Nanobody substitutions against a bacterial rhodanese domain-containing protein

The starting design is a nanobody, numbered sequentially along its chain: QVQLVESGGGLAKPGGSLRLSCVATGTISSLYFMGWYRQAPGKDRELVAEISSRGRTKYADSVKGRFTISRDDAKNAVYLQMSDLKSEDTAVYYCNIREFLPIDDDFKIRDYWGQGTRVTVSS

Its target is a bacterial rhodanese domain-containing protein: MQAPPVHQRDFIMVFRNILPLVMNLESISTEELNGILAQENVHVFDMNDSSRWQQTHIPGAQNLDPNSISESDLNADKNSTLVFYCSNPMCRKAPNAAKKVKGMGFNDVRVLSAGITGWMSDGYEVEAA

Backbone model:
Amino acid sequence: MQAPPVHQRDFIMVFRNILPLVMNLESISTEELNGILAQENVHVFDMNDSSRWQQTHIPGAQNLDPNSISESDLNADKNSTLVFYCSNPMCRKAPNAAKKVKGMGFNDVRVLSAGITGWMSDGYEVEAA
Amino acid sequence: QVQLVESGGGLAKPGGSLRLSCVATGTISSLYFMGWYRQAPGKDRELVAEISSRGRTKYADSVKGRFTISRDDAKNAVYLQMSDLKSEDTAVYYCNIREFLPIDDDFKIRDYWGQGTRVTVSS
Repeated sequence: MQAPPVHQRDFIMVFRNILPLVMNLESISTEELNGILAQENVHVFDMNDSSRWQQTHIPGAQNLDPNSISESDLNADKNSTLVFYCSNPMCRKAPNAAKKVKGMGFNDVRVLSAGITGWMSDGYEVEAA
Repeated sequence: QVQLVESGGGLAKPGGSLRLSCVATGTISSLYFMGWYRQAPGKDRELVAEISSRGRTKYADSVKGRFTISRDDAKNAVYLQMSDLKSEDTAVYYCNIREFLPIDDDFKIRDYWGQGTRVTVSS
């Protein structure tokens, strides 16, 4: 039996961290995020459309418009851990937002490249609004 | 298009065991859950067990400790080992695959369902 060819989605799953790597951004895995999610100094920001966030999001994630993020929207100390995600590893909304927020002087900004699809596929809990 | 074929249902006595099998055919992405749901007469369909692409499992409280879900990725198969069966386990059991499809900056969720396999537990 010949193995099926590698799907584009399989490539995306294997190489989740390509976008943050080439943008000089720190990444975080689904497993690591799940392990720190309950900490009060960890803030998770969902860059997906509001309707998507309402349907499913990482527990406690705040929905922000990636095109209009202000420092006050983050409501976090400069040394807090800020995690940004959108839908999947090819989605640029979260890396772009993270780069912008680093420019505001936040010291610990990370991208969950897996996005909500990787989070769900890896088996972690979600919330709905 | 994905098709799901369930097998292994039937009649069991209380305290008995059954093993349900579900084999998927067709093209499935690498981002999916597999699971079992059940529907008893006059009740809504409920989750029994699910297993993620990385092998993480989740069970309904009513079956925890008695049922074990497993998967065989080489066969695109999911199994439900049912032990210590009780009359309240009587239901039609449905195999489910939930596929997560990235599309540009968004995604879609697709659910595939089997036709169901009947499990009857009676003395």

All three of the nanobody's binding loops meet the target. CDR1 lies against the helix bearing target R9 and M13, and CDR2 meets target S121 through Y124, where another helix ends. CDR3 covers target I116, T117 and M120 and reaches target R52, S87 and N88. Every structure and outcome here comes from computation, with nothing measured in an assay. Each round makes substitutions in the incumbent, the best nanobody so far.

1. What does S30F+R56I do to the starting design?

Prediction: It comes out behind. In CDR1, S30 hydrogen bonds to target D10, while R56 in CDR2 rests on target G123 and Y124. The variant has no reliable pose, so its contacts are unknown, but a phenylalanine side chain cannot supply that hydrogen bond.

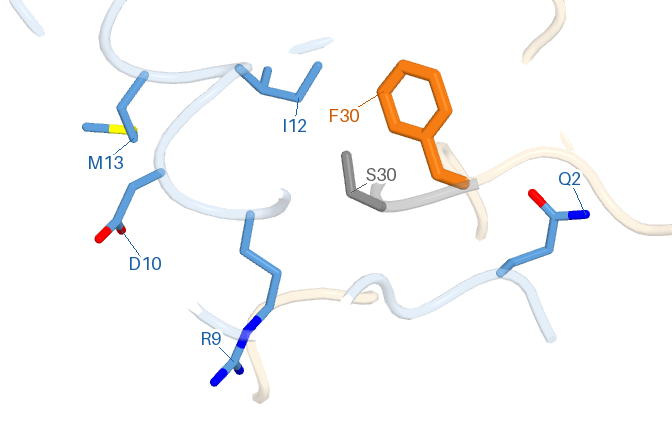
S30F is shown with the old side chain in gray, the new in orange, and target residues including R9, D10 and M13 in blue. Only one of the repeated predictions is pictured each time, with dashes for its possible hydrogen bonds; only those that persist from model to model count as bonds in the text.

2. How does Y32P+D105M fare?

Prediction: It scores below the incumbent. Y32 in CDR1 only grazes target S121, and D105 in CDR3 lies against target C91 and K93. The variant cannot be placed with confidence. Proline may distort CDR1, or methionine may forfeit a useful negative charge near the target lysine.

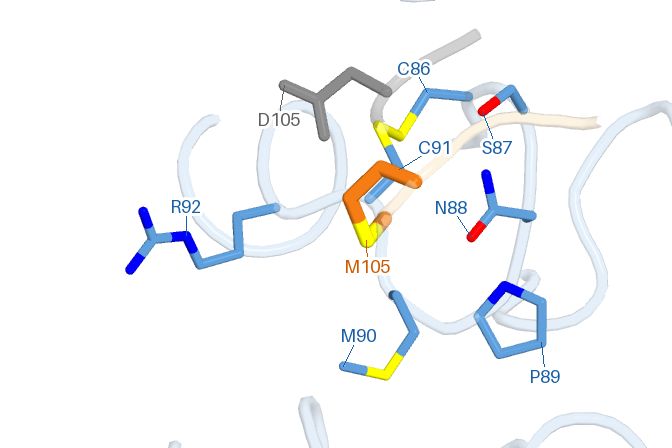
D105M is overlaid on the earlier pose, beside target C86 through R92.

3. What follows from S29F+F107V?

Prediction: The pair is predicted to weaken binding. S29 in CDR1 touches target R9. F107 in CDR3 nestles among target R52, I116, T117 and M120, with a backbone hydrogen bond to that arginine. No dependable pose emerges, and valine may be too small to cover this largely nonpolar patch.

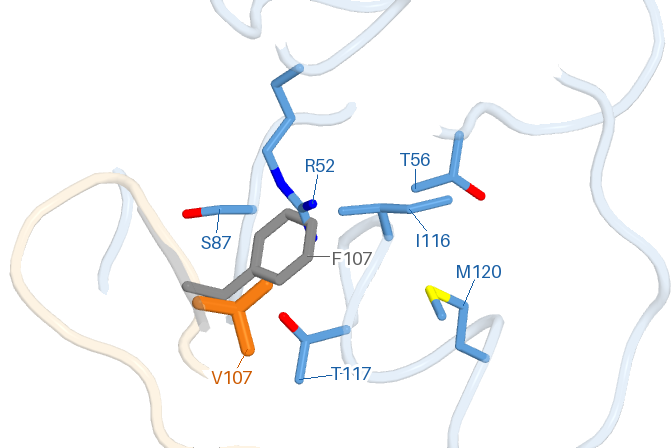
F107V appears among target R52, I116, T117 and M120.

4. Where does P102I+F107I land?

Prediction: It lands behind the incumbent. P102 in CDR3 contacts target R9 and N88, and the variant's placement is uncertain. Isoleucine keeps both positions hydrophobic, so the missing feature could be proline's rigidity, phenylalanine's broad ring, or both.

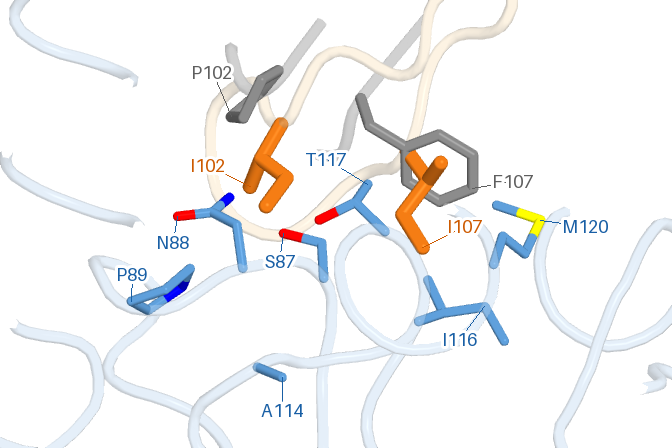
P102I+F107I is laid onto the earlier pose near target N88, I116 and M120.

5. What about S30T+S52K+P102F?

Prediction: Predicted binding is weaker. S52 in CDR2 sits against target D122 and hydrogen bonds to its backbone. Lysine could crowd that spot despite its complementary charge. With no trustworthy pose, its effect cannot be separated from changes to binder S30 and P102.

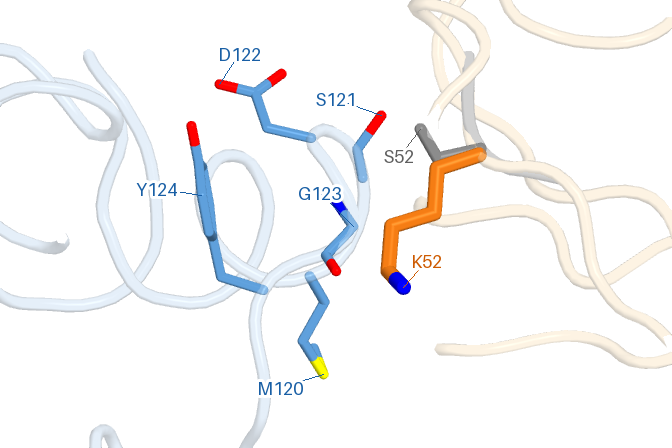
S52K is superimposed on the earlier pose beside target M120 through Y124.

6. How does R54Y+E99Y+I109Y compare?

Prediction: The combination is predicted to be deleterious. R54 in CDR2 forms a salt bridge with target D122, though it also lies near the positive target R16. In CDR3, E99 pairs with target R9 and I109 brushes target M120. The new pose is unresolved, but neutral tyrosines can keep neither salt bridge, a plausible cost.

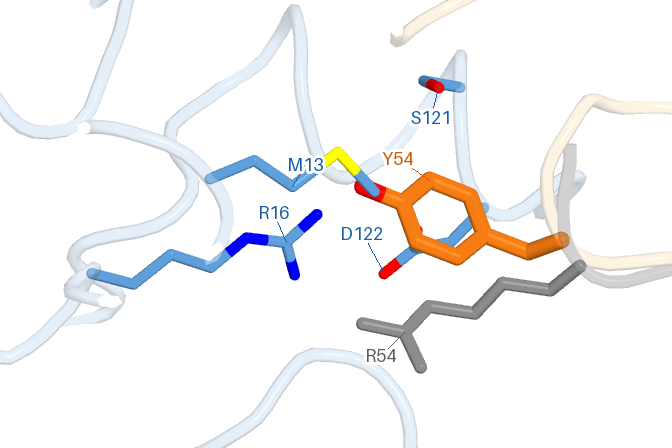
R54Y is overlaid on the earlier pose near target M13, R16, S121 and D122.

7. What happens with S29L+D106R?

Prediction: It comes out behind. D106 in CDR3 makes a salt bridge with target R52 and backbone hydrogen bonds with target S87 and N88. Arginine would replace attraction with repulsion, while leucine adds bulk near target R9. Lacking a reliable pose, we can only suspect the charge reversal.

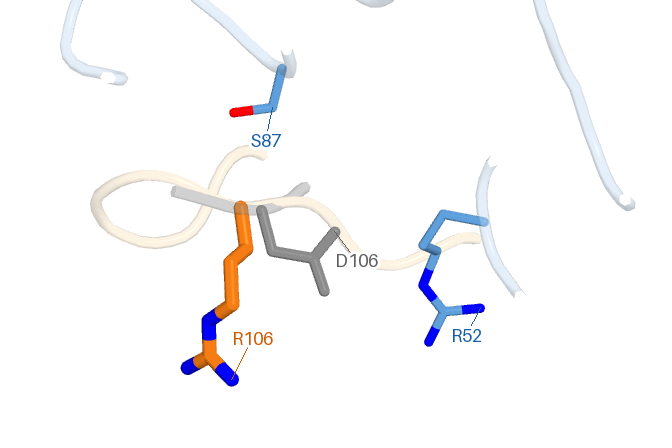
D106R is shown with target R52 and S87.

8. Does S29F+S30K+F107V help or hurt?

Prediction: It scores below the incumbent. This is round 3 plus a lysine in place of the serine that bonds to target D10. Any attraction to that aspartate is apparently insufficient, and the binder again has no well-defined placement.

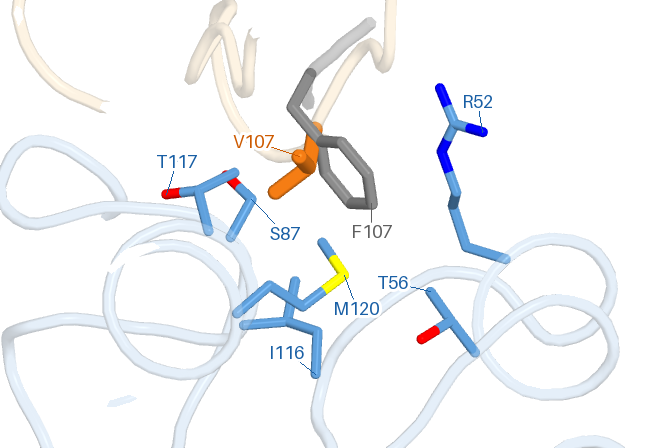
F107V is laid onto the earlier pose among target R52, I116, T117 and M120.

9. What is the effect of S29R+D106Q?

Prediction: It is predicted to weaken binding. Glutamine is polar but cannot keep the salt bridge to target R52, and the new arginine may repel target R9. The pose is uncertain. Together with round 7, this suggests a preference for negative charge at binder position 106, although both rounds also change position 29.

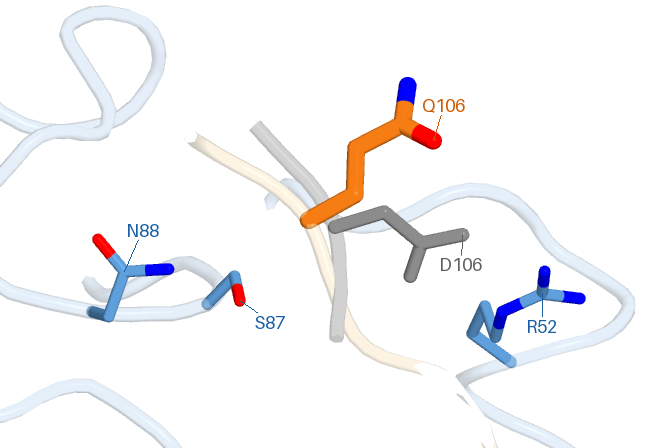
D106Q appears beside target R52, S87 and N88.

10. How does L31M+F107V turn out?

Prediction: It falls behind the incumbent, still the starting design. L31 in CDR1 touches target M13 and S121, and no firm pose shows what methionine does there. That exchange is chemically mild, so suspicion returns to the lost ring at binder position 107, though no round tests it alone.

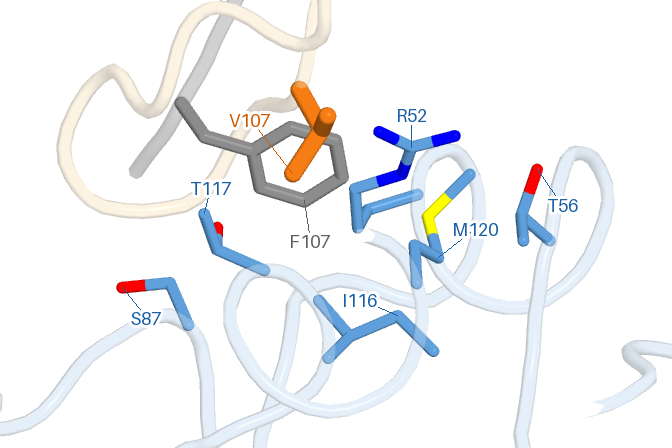
F107V is drawn with target R52, S87, I116 and M120.

11. What does I28L+F107Y do?

Prediction: It comes out ahead and becomes the incumbent. Binder Y107 keeps the backbone hydrogen bond to target R52 and the packing against target R52, I116, T117 and M120. Position 28 in CDR1 has no lasting contact before or after. An aromatic ring seems to suit this patch, but these unchanged contacts do not explain the gain.

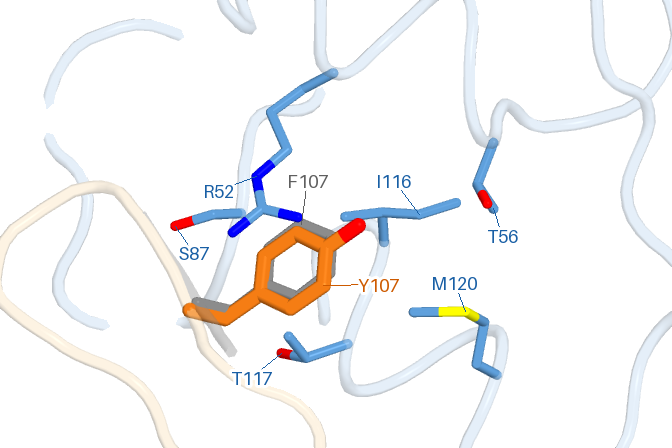
F107Y sits among target R52, T56, I116 and M120.

12. Where does P102D+Y107D stand?

Prediction: It scores far below the incumbent. There, binder P102 touches target M13 and N88, and Y107 covers the patch around target I116. The variant has no credible pose. Aspartates remove nonpolar surface and add charge to an already acidic CDR3, both likely costs.

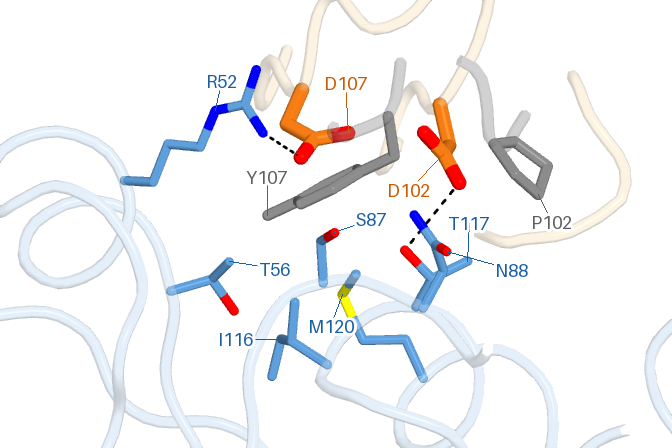
P102D+Y107D is shown near target R52, N88, I116 and M120.

13. What comes of S29Y+L101I+K108E?

Prediction: Predicted binding is stronger, and all three substitutions carry forward. None of these positions steadily contacts the target in the preceding incumbent. Afterwards, Y29 in CDR1 just grazes target I12, while I101 and E108 in CDR3 still lack steady contacts. So little changes at the interface that the gain remains unexplained.

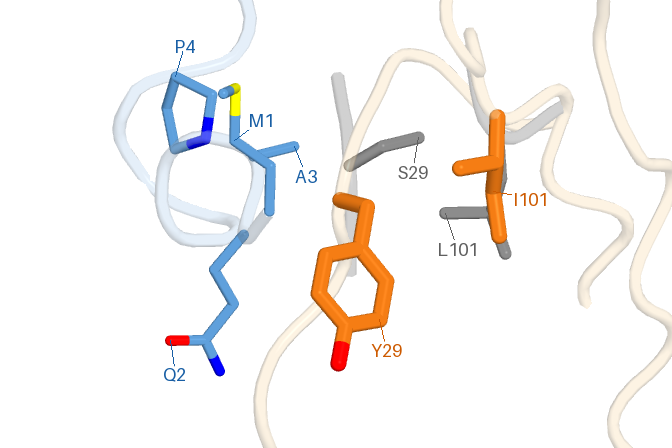
S29Y+L101I is drawn with target M1, Q2, A3 and P4.

14. How does R56I+Y107F fare?

Prediction: It is predicted to be neutral, so the incumbent stays. Binder I56 retains contact with target Y124 but loses G123, and F107 reproduces the tyrosine's contacts. Binder R54 also no longer lies close to target R16. Unless opposing effects cancel, the hydroxyl at position 107 matters little here, which cautions against crediting it for round 11.

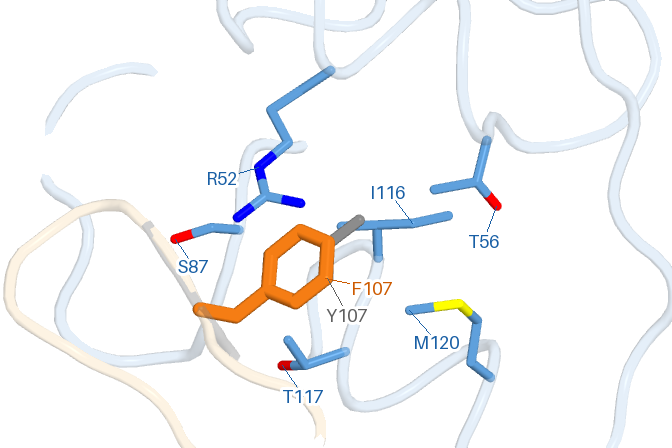
Y107F appears among target R52, I116, T117 and M120.

15. What should we expect from F33I+S53N?

Prediction: It comes out far ahead and becomes the incumbent. In CDR1, F33 touches target M120, S121 and G123, whereas I33 touches only S121. In CDR2, N53 keeps the backbone-to-backbone hydrogen bond with target S121 and trades serine's additional hydrogen bond for packing. The smaller residue at 33 may let the loops settle around the helix end, but neither substitution is tested separately.

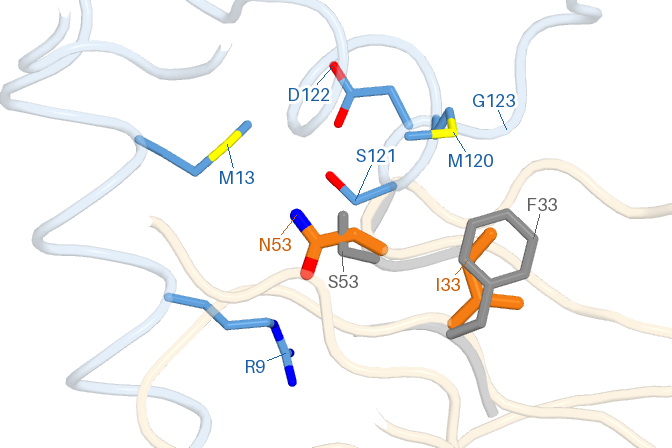
F33I+S53N is shown near target M120, S121, D122 and G123.

16. What does I33Y+F100L bring?

Prediction: Predicted binding is far weaker. Binder position 33 exchanges contact with target S121 for a hydrogen bond to the backbone of target Y124. In CDR3, F100 lies on target T117, M120 and S121, while L100 reaches I116 in place of S121. The pose shifts: binder R54 gains target G123 and binder Y107 gains target S87, but binder L31 and Y32 lose target R9, including a hydrogen bond from Y32. Added bulk at 33 or the lost ring at 100 may dislodge CDR1.

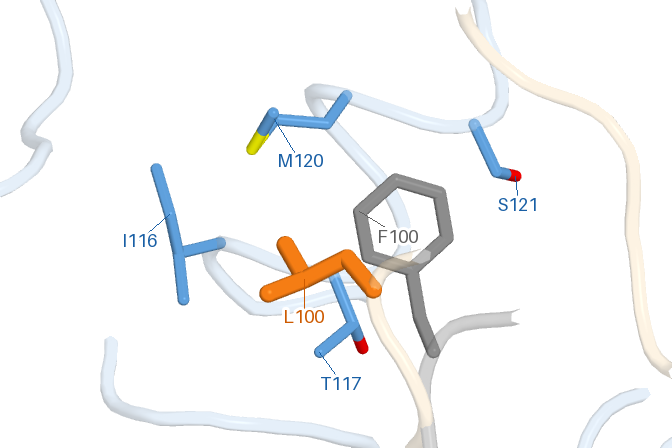
F100L is drawn against target I116, T117, M120 and S121.

17. How does Y29L+R56V+F100W compare?

Prediction: It scores about level with the incumbent, which stays. Binder L29 loses the faint contact with target I12, V56 touches target G123 instead of Y124, and R54 is no longer near target R16. W100 keeps phenylalanine's contacts with target T117, M120 and S121, suggesting that this surface accepts a larger aromatic ring.

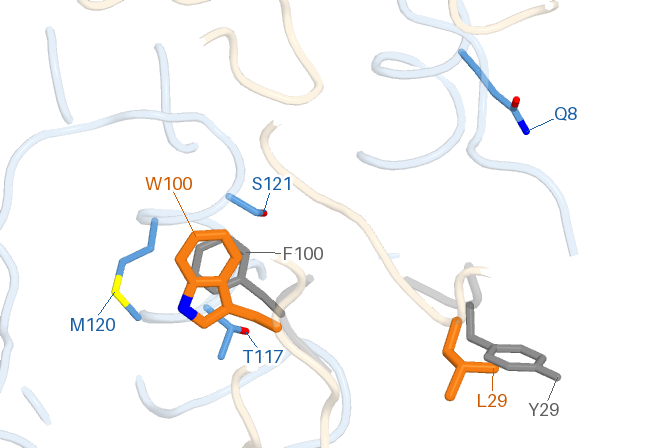
Y29L+F100W appears with target Q8, T117, M120 and S121.

18. What happens with S52T+D105L?

Prediction: It comes out far behind. The binder adopts a different pose, with T52 hydrogen bonding to target E125 instead of the D122 backbone. At binder position 105, the backbone hydrogen bond moves from target S87 to N88, and contacts with target C91 and K93 disappear. Threonine's extra methyl or the lost negative charge could each unsettle the earlier arrangement.

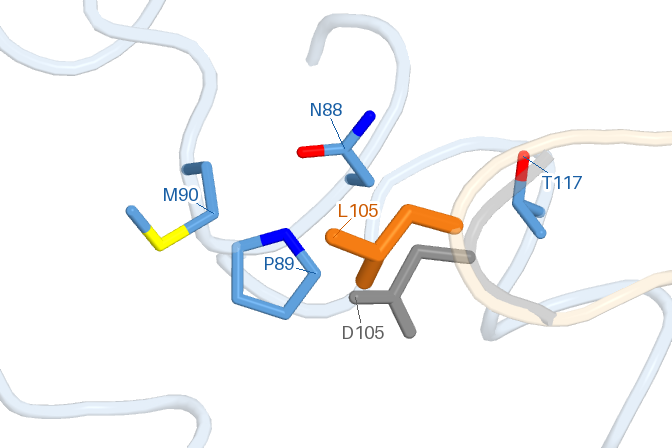
D105L is shown near target N88, P89, M90 and T117, with the old binder laid onto the new pose.

The best design overall comes from round 15. It carries I28L+S29Y+F33I+S53N+L101I+F107Y+K108E and comes out far ahead of the start in the prediction, with a confidently modelled interface.

Its sequence is: QVQLVESGGGLAKPGGSLRLSCVATGTLYSLYIMGWYRQAPGKDRELVAEISNRGRTKYADSVKGRFTISRDDAKNAVYLQMSDLKSEDTAVYYCNIREFIPIDDDYEIRDYWGQGTRVTVSS

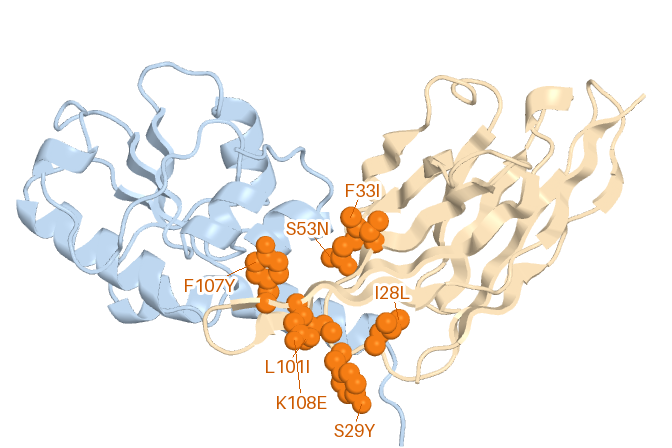
The whole final complex shows the target in pale blue, the binder in pale orange, and side chains that differ from the start as orange spheres.

What does this target want from a binder? The predictions favor aromatic CDR3 residues over the helix bearing target I116, T117 and M120: tyrosine or phenylalanine at 107, and phenylalanine or tryptophan at 100. They also favor keeping binder P102 against target N88, D105 beside target K93, and D106 paired with target R52, along with backbone hydrogen bonds to target S87 and N88.

Around target S121 and D122, the favored binder combination is I33 with N53 and a small serine at 52. In the best model, binder L31, Y32 and framework D73 gather around target R9, although binder R71 brings a like charge nearby. Binder R54 and K58 form salt bridges with target E31 and E125, respectively. Binder positions 29 and 56 appear more tolerant in the later designs.

The predictions disfavor variants that lose the ring at binder position 107, remove the acid at 105 or 106, replace P102, or enlarge S52, as well as the pairing I33Y+F100L. Because every round combines substitutions, each single-position preference remains an inference.